Designing a minibinder against the anti-sigma factor antagonist BtrV

The starting design is an 87-residue helical minibinder that sits across the helices and adjoining loops of BtrV, an anti-sigma factor antagonist from Planctomycetia. All structures here are modeled, so read every effect on binding as a prediction rather than a measurement.

Target: MPVIPSRFEYLTVKVVDGVAVIGFLESASMIEGDRVDKLAKELFDLIDEKKFTKILLNLYNTGYMSSAMLAQLIRLNRKMQSVRGKVRLCALRPPIVDAFKVSQFDKLFEIFPDEPSALKKF

Starting binder: MSEKAKKLYSKIERAKEKYGPEKEFDFFASRFFKALEAGKEINLGNMTKEDRKLMYKLQRQALKDLGKEYGDEDLGDFDENDDEDDN

The two are predicted to dock like this:
């Protein structure tokens, strides 16, 4: 089954072994301004609707990540903790990995090089 | 990694050990959100030297806030110059 069309403007969703694997469409490769809020709304509404407790964000298409988007990832992490769920990240580009280390954000999330490694023993 | 960054990370690790990693991060997140409200946006995919300094400043401010809340004055004790470039 391909990308979930008309329902989502910025993200894709598939479920693999009970894990919601969320990708960002190319339209979300430059997330800025109100697009961050709209993406966050799509994501949080999906999680609330489907009651996902295991989330993998595949950031392969993300060459730009604003500090506003990082704030939404913090909110996501807090939301998942409240339901004893887990968030994993994968495929972060090296500059973003470095930025996460500067902010100690790499200690908040489990980060993996690729989707297969992130799915192991989730 | 500069000496200022090593000092900062050492204090961050001490704060995580003493108060828990989530408590320490909540104080950073608070300062990070305030910076966003003030219009200070950073491109994490291509951080400049100024962006990196801002991130370090937010971390130091967060440690100061944490130390003030829990009476741990040493935790937030940074030199006046720590918020500035080395040169």
């Amino acid at each position: 089954m391909p990308v979930i069309p008309s329902r989502f403007e910025y993200l894709t969703v598939k479920v693999v072994d009970g894990v919601a694997v969320i990708g960002f469409l190319e339209s979300a490769s430059m997330i800025e301004g109100d697009r961050v809020d709209k993406l966050a709304k799509e994501l949080f509404d999906l999680i609330d609707e489907k009651k996902f407790t295991k989330i993998l964000l595949n950031l392969y298409n993300t060459g730009y990540m604003s500090s506003a988007m990082l704030a939404q990832l913090i909110r996501l992490n807090r939301k998942m903790q409240s339901v004893r769920g887990k968030v994993r990240l994968c495929a972060l580009r090296p500059p973003i990995v470095d930025a996460f280390k500067v902010s100690q954000f790499d200690k908040l999330f489990e980060i993996f090089p690729d989707e297969p490694s992130a799915l192991k023993k989730f | 990694m500069s000496e200022k960054a090593k000092k900062l990370y050492s204090k961050i690790e001490r704060a995580k050990e003493k108060y828990g990693p989530e408590k320490e991060f909540d104080f950073f997140a608070s300062r990070f959100f305030k910076a966003l409200e003030a219009g200070k946006e950073i491109n994490l995919g291509n951080m400049t030297k100024e962006d990196r300094k801002l991130m370090y400043k937010l971390q130091r401010q967060a440690l100061k806030d944490l130390g003030k809340e829990y009476g741990d004055e040493d935790l937030g004790d940074f030199d006046e110059n720590d918020d500035e470039d080395d040169n």

The binder's second helix lays F25, A29, F32, F33 and L36 on a largely nonpolar target face around A71 and I74, while binder D26 pairs with target R78. In the following loop, I42 and L44 make backbone hydrogen bonds to target S67 and M65. The first and third helices flank target V102, S103 and Q104. This design is the current lead until a variant beats it.

1. The predicted outcome of F32L is a large gain in binding. The phenylalanine on helix 2 touches target S67, L70, A71 and I74, whereas leucine keeps L70 and A71. The smaller side chain may let the binder settle better, since new hydrogen bonds reach the backbone of target M65 and V102. This becomes the current lead.

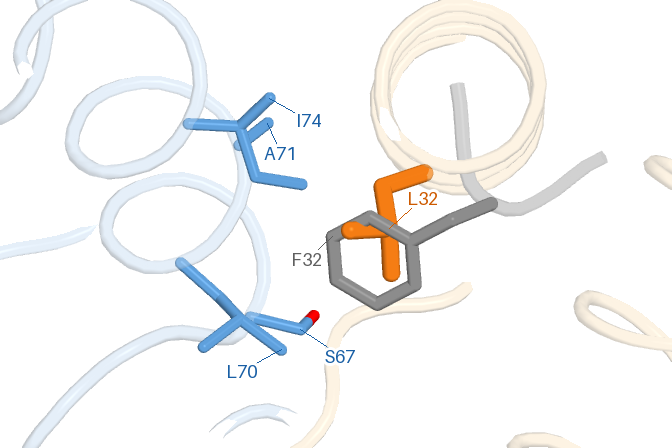
F32L, with the old side chain in gray, the new one in orange, and target S67, L70, A71 and I74 in blue. The close-ups each come from a single predicted structure, whose polar contacts are dashed; some don't hold up in repeat predictions, and the text doesn't count them.

2. As far as modeled binding goes, combining K16E, F25W, L32Y and N43F is very detrimental. Binder W25 lacks the old contact with target I74, Y32 trades target L70 and A71 for S67 and F105, and the binder shifts. Crowding along helix 2 is plausible, but no single swap can be blamed.

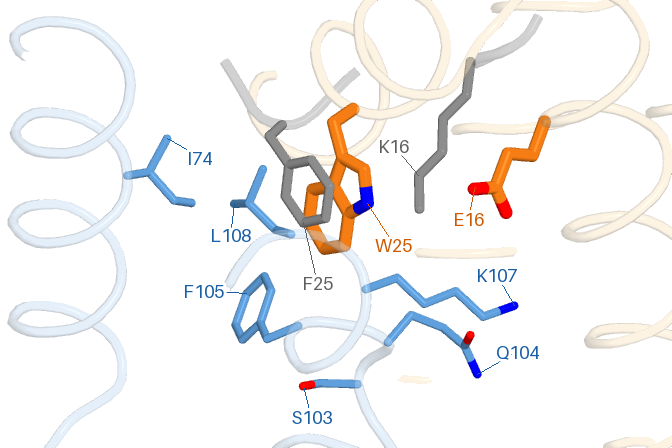
F25W and K16E near target I74, Q104, F105, K107 and L108.

3. K16F leaves the binder's predicted hold much looser than the current lead's. The lysine on helix 1 only grazes target Q104 and K107, and phenylalanine finds no lasting partner. The cost may be indirect, as binder E22 lets go of target Q81 and binder F25 moves off target F105.

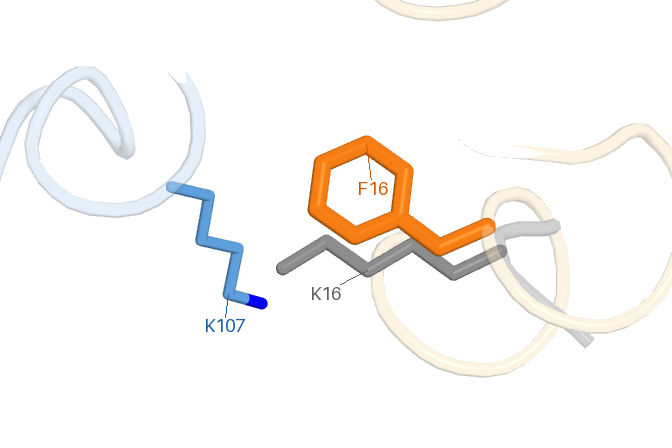
K16F near target K107, with the old binder superimposed on the new pose.

4. The likely effect of L44K is that modeled binding gets much weaker. The loop leucine nestles among target M65, L70, A99 and F100. The variant cannot be placed reliably, but burying a charge in that greasy pocket is presumably expensive.

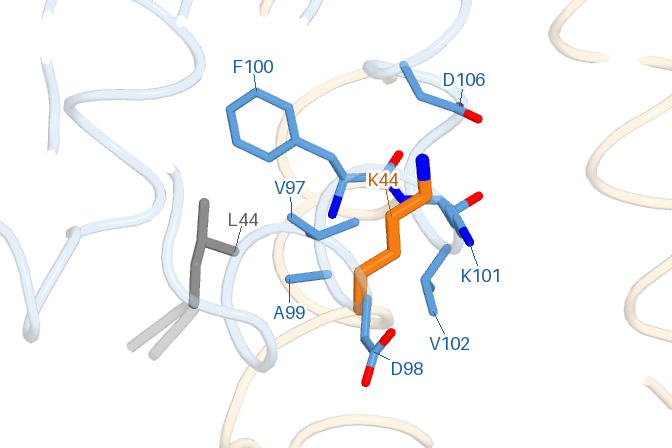
L44K superimposed on the earlier pose, near target A99, F100 and V102.

5. With E41T, I42N, G45V and Y56V, the predicted grip loosens sharply. In the current lead, binder E41 and I42 hydrogen-bond to target S66 and S67, and binder Y56 rests on target V102. No dependable arrangement emerges afterward, and the loop swaps cannot be separated from the one on helix 3.

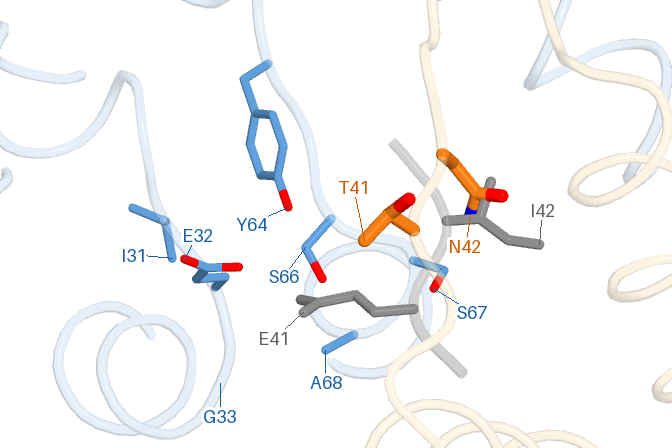
E41T and I42N superimposed on the earlier pose, near target E32, S66 and S67.

6. The computed outcome of E3K, E41D, G45S and M55L together is a large loss of binding. Binder E3 has no regular partner, but E41 meets target S66, G45 skims target G63, and M55 lies on target V102 and S103. The variant's placement is uncertain, leaving the cause open.

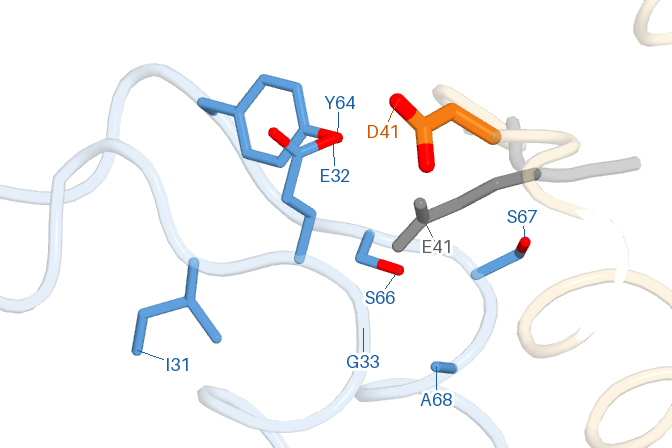
E41D superimposed on the earlier pose, near target E32, Y64 and S66.

7. For predicted binding, Y56E is strongly detrimental. The tyrosine on helix 3 covers target V102, and with glutamate the binder finds no convincing position. A carboxylate is probably a poor substitute for a ring against valine.

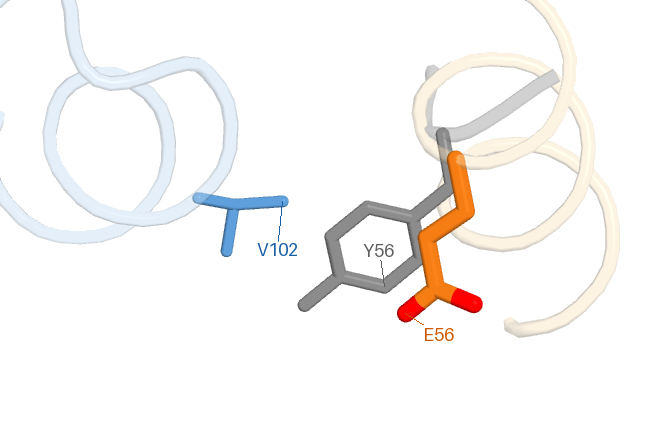
Y56E beside target V102.

8. G45N leaves the modeled hold far looser. The loop glycine passes close to target G63, M65, P95 and I96, while the variant has no trustworthy placement. Asparagine might disturb the loop's shape or hydrogen bonding, but the contacts do not settle it.

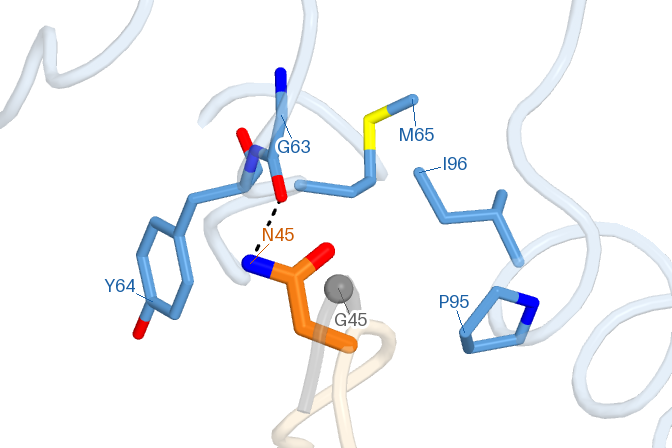
G45N near target G63, M65, P95 and I96.

9. The expected effect of L36K is that binding gets stronger. The leucine on helix 2 touches target A68, whereas lysine reaches target G33 and forms salt bridges with D34 and D37. Matching this acidic patch with a positive charge is the probable benefit. The swap joins F32L in the current lead.

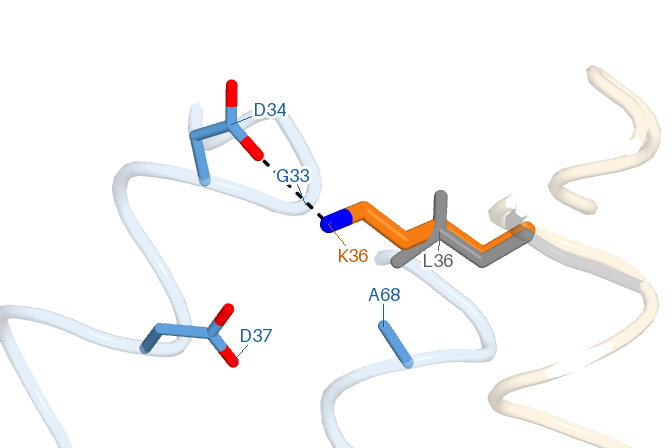
L36K with target G33, D34, D37 and A68.

10. The predicted grip of the Y9L variant loosens. Both side chains reach from helix 1 to target Q104, but only tyrosine hydrogen-bonds to the backbone of target V102. The missing hydroxyl may account for the loss.

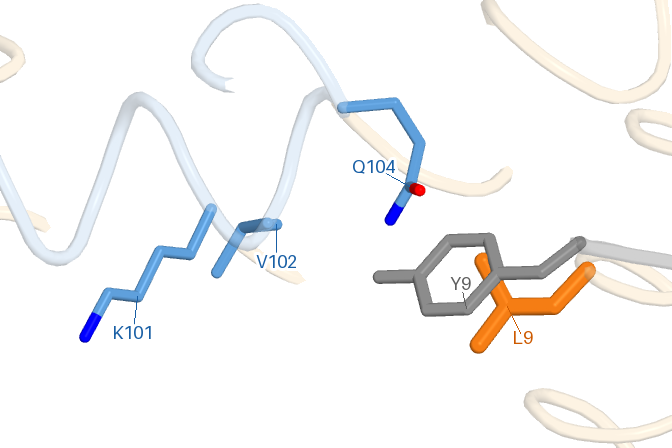
Y9L near target K101, V102 and Q104.

11. The modeled outcome of I12A, F27H, Q59M and D74E is a loss of binding. Binder M59 spreads over target V102, S103 and Q104 but gives up glutamine's hydrogen bond to the V102 backbone, and binder Y9 loses its bond there too. The other swapped positions have little or no target contact, which makes Q59M a suspect without isolating it.

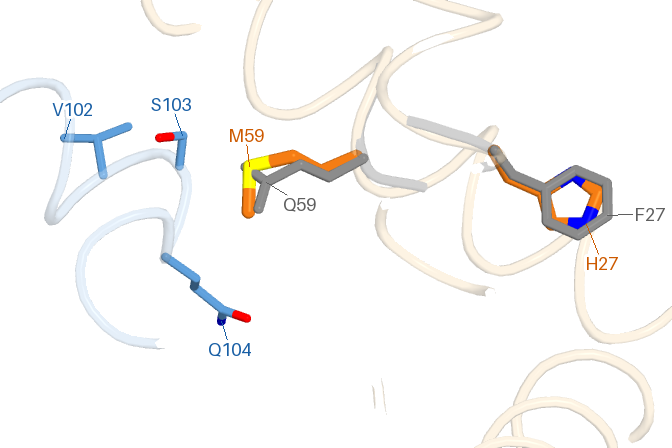
Q59M and F27H, shown with target V102, S103 and Q104.

12. As far as predicted binding goes, the set I12A, K16F, L32I and F33D is beneficial. Binder D33 replaces a ring lying on target A71, Q72 and R75 with a salt bridge to R75. Binder I32 keeps target A71 and exchanges L70 for S67, while binder A12 stays marginal. Binder F16 now rests on target Q104 and K107, although K16F alone fares badly in variant 3, so context seems to matter. All four swaps enter the current lead, with no way to divide the credit.

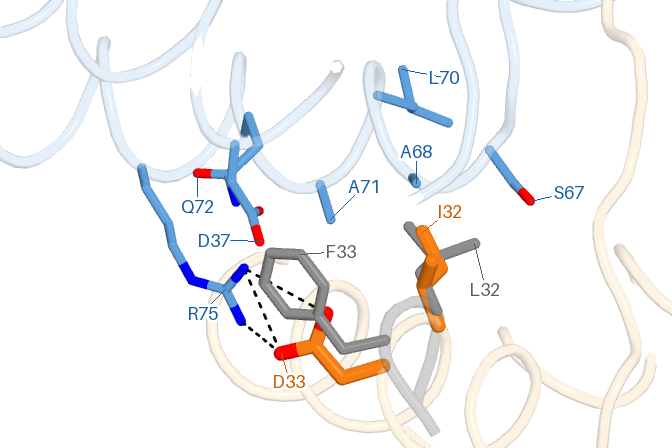
L32I and F33D near target S67, L70, A71 and R75.

13. G45M leaves the computed hold about as it was. Methionine adds packing against target Y64, R93, P95 and I96 where glycine hardly reaches, yet brings no clear gain and is not kept. Its tolerance suggests that size alone does not explain the G45N result.

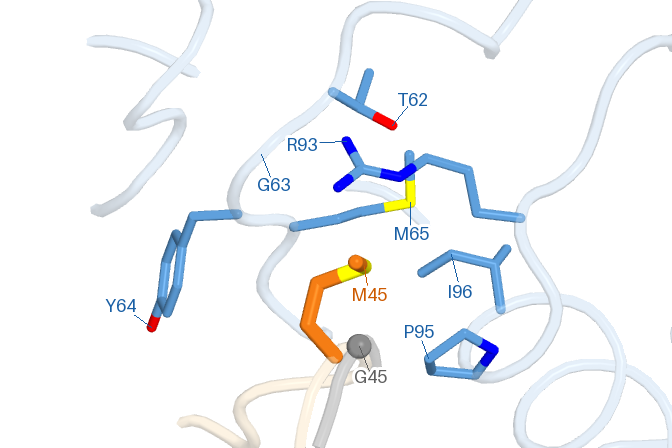
G45M with target Y64, R93, P95 and I96.

14. The predicted effect of A29W is much weaker binding. Alanine fits closely against target A71 and I74. Tryptophan instead reaches target L70, A99, F100 and S103, and the binder moves, losing its link to target Q81. The ring appears too bulky for helix 2 to stay seated.

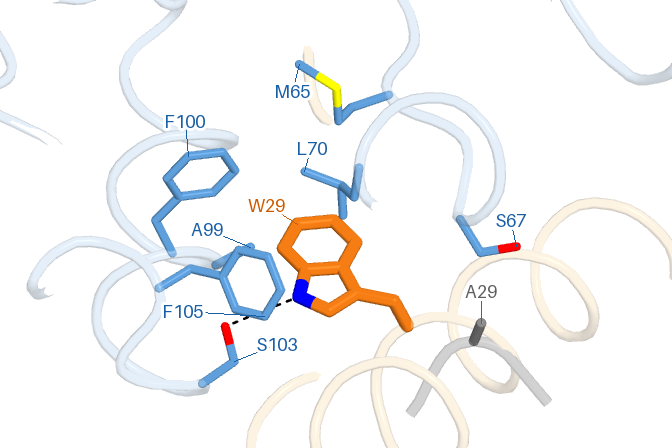
A29W near target L70, A99, F100 and S103, with the old binder superimposed on the new pose.

15. The modeled grip of the N43G variant neither tightens nor loosens. Asparagine leans on target Y64, while glycine only brushes Y64 and M65, so this loop side chain seems to contribute little. The current lead stays.

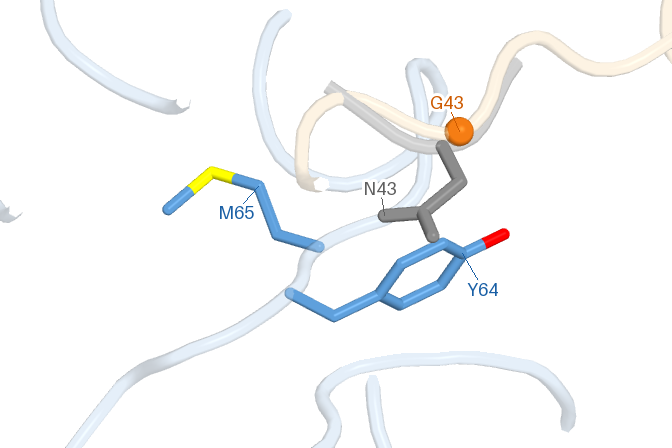
N43G beside target Y64 and M65.

16. The expected outcome of F16E, E17D, A29K and G45S is a large loss of binding. Binder E16 gives up the packing on target Q104 and K107, while binder S45 gains hydrogen bonds to the target backbone. Binder K29 presses against target R75, whose salt bridge to binder D33 disappears. Charge repulsion there could contribute, though the swaps are not separated.

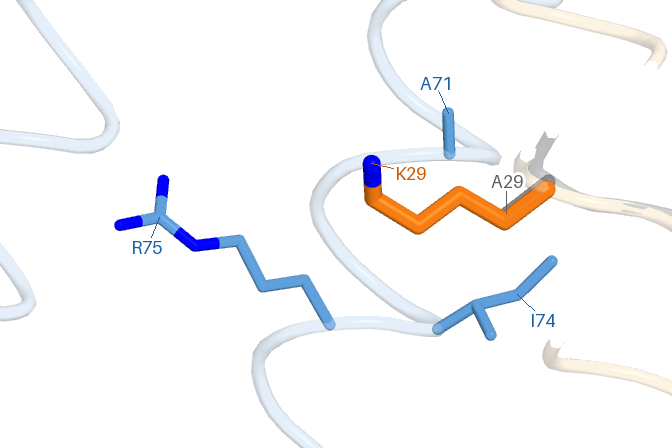
A29K with target A71, I74 and R75.

17. In terms of predicted binding, E22Y is detrimental. Glutamate, early in helix 2, hydrogen-bonds to target Q81, whereas tyrosine simply lies against target R78, Q81 and L108. The added surface apparently does not repay the lost polar interaction.

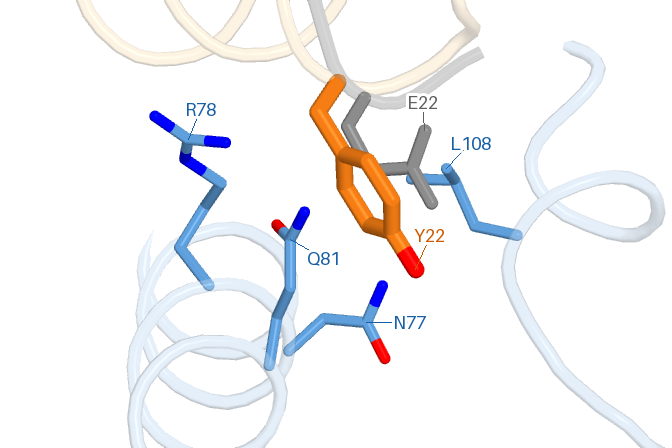
E22Y near target R78, Q81 and L108.

18. L44V leaves the predicted hold essentially unchanged, and the current lead stays. Valine drops the contact with target S67 but retains the backbone bond to M65 and the packing on M65, L70, A99 and F100. A smaller hydrophobic side chain seems sufficient.

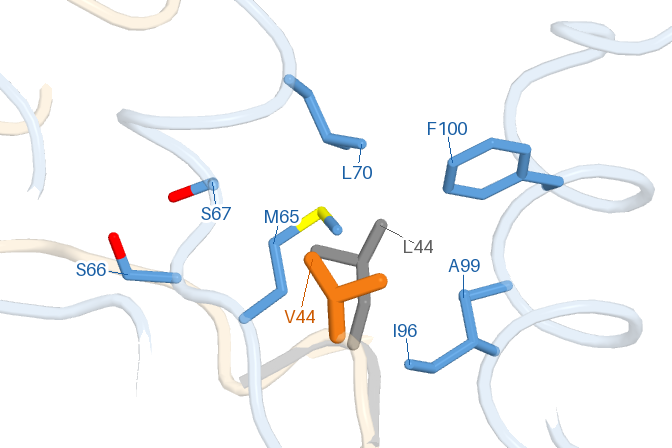
L44V among target M65, L70, A99 and F100.

19. The likely effect of L44Y is that modeled binding gets neither stronger nor weaker, so it is not adopted. Tyrosine loses target F100 but keeps the rest of the pocket and the backbone bond to target M65. Taken with valine and lysine, this suggests that nonpolar character matters more here than exact size.

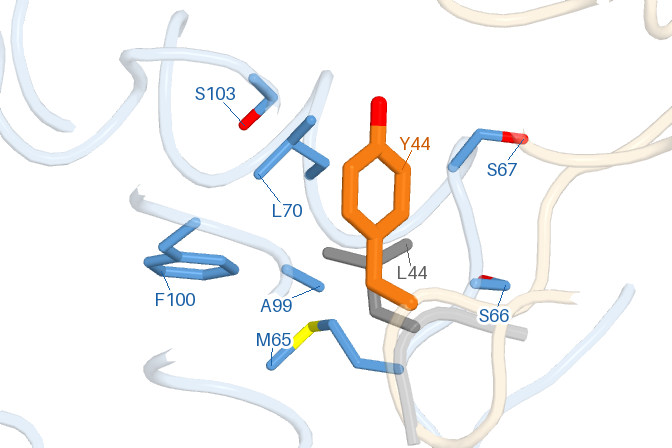
L44Y among target M65, S67, L70 and A99.

The best design overall is variant 12, which is predicted to bind far better than the start. Relative to that start it carries I12A, K16F, F32I, F33D and L36K.

Final binder: MSEKAKKLYSKAERAFEKYGPEKEFDFFASRIDKAKEAGKEINLGNMTKEDRKLMYKLQRQALKDLGKEYGDEDLGDFDENDDEDDN

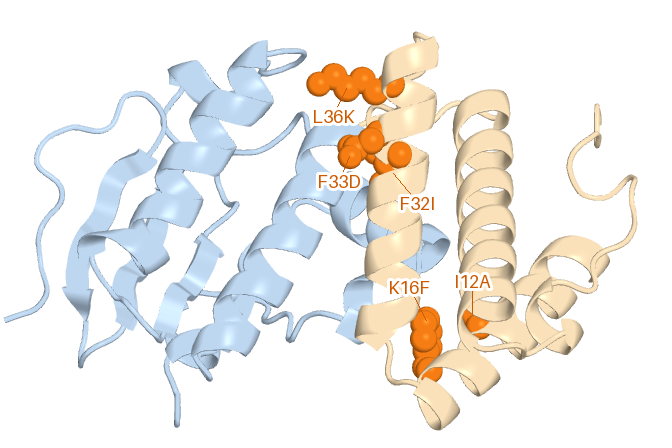
The final complex, with the target in pale blue, the binder in pale orange, and side chains that differ from the start as orange spheres.

For this target, the predictions favor a closely fitted nonpolar center on binder helix 2. That means F25 against target I74, F105 and L108, a small alanine at 29, and leucine or isoleucine rather than a ring at 32. Around it they favor complementary polar groups: binder E22 at target Q81, binder D26 at target R78, and binder K36 toward the acidic patch by target G33. Binder D33 at target R75 and binder F16 at target Q104 and K107 are supported only as part of a combination.

The binder loop should keep its backbone bonds to target M65 and S67, with leucine, valine or tyrosine at 44 and glycine or methionine at 45. Around target V102 to Q104, the models favor retaining binder Y9, Y56 and probably Q59. They argue against lysine at 44, glutamate at 56, asparagine at 45 and bulk at 29, and against trading the hydrogen bond at 22 for extra packing.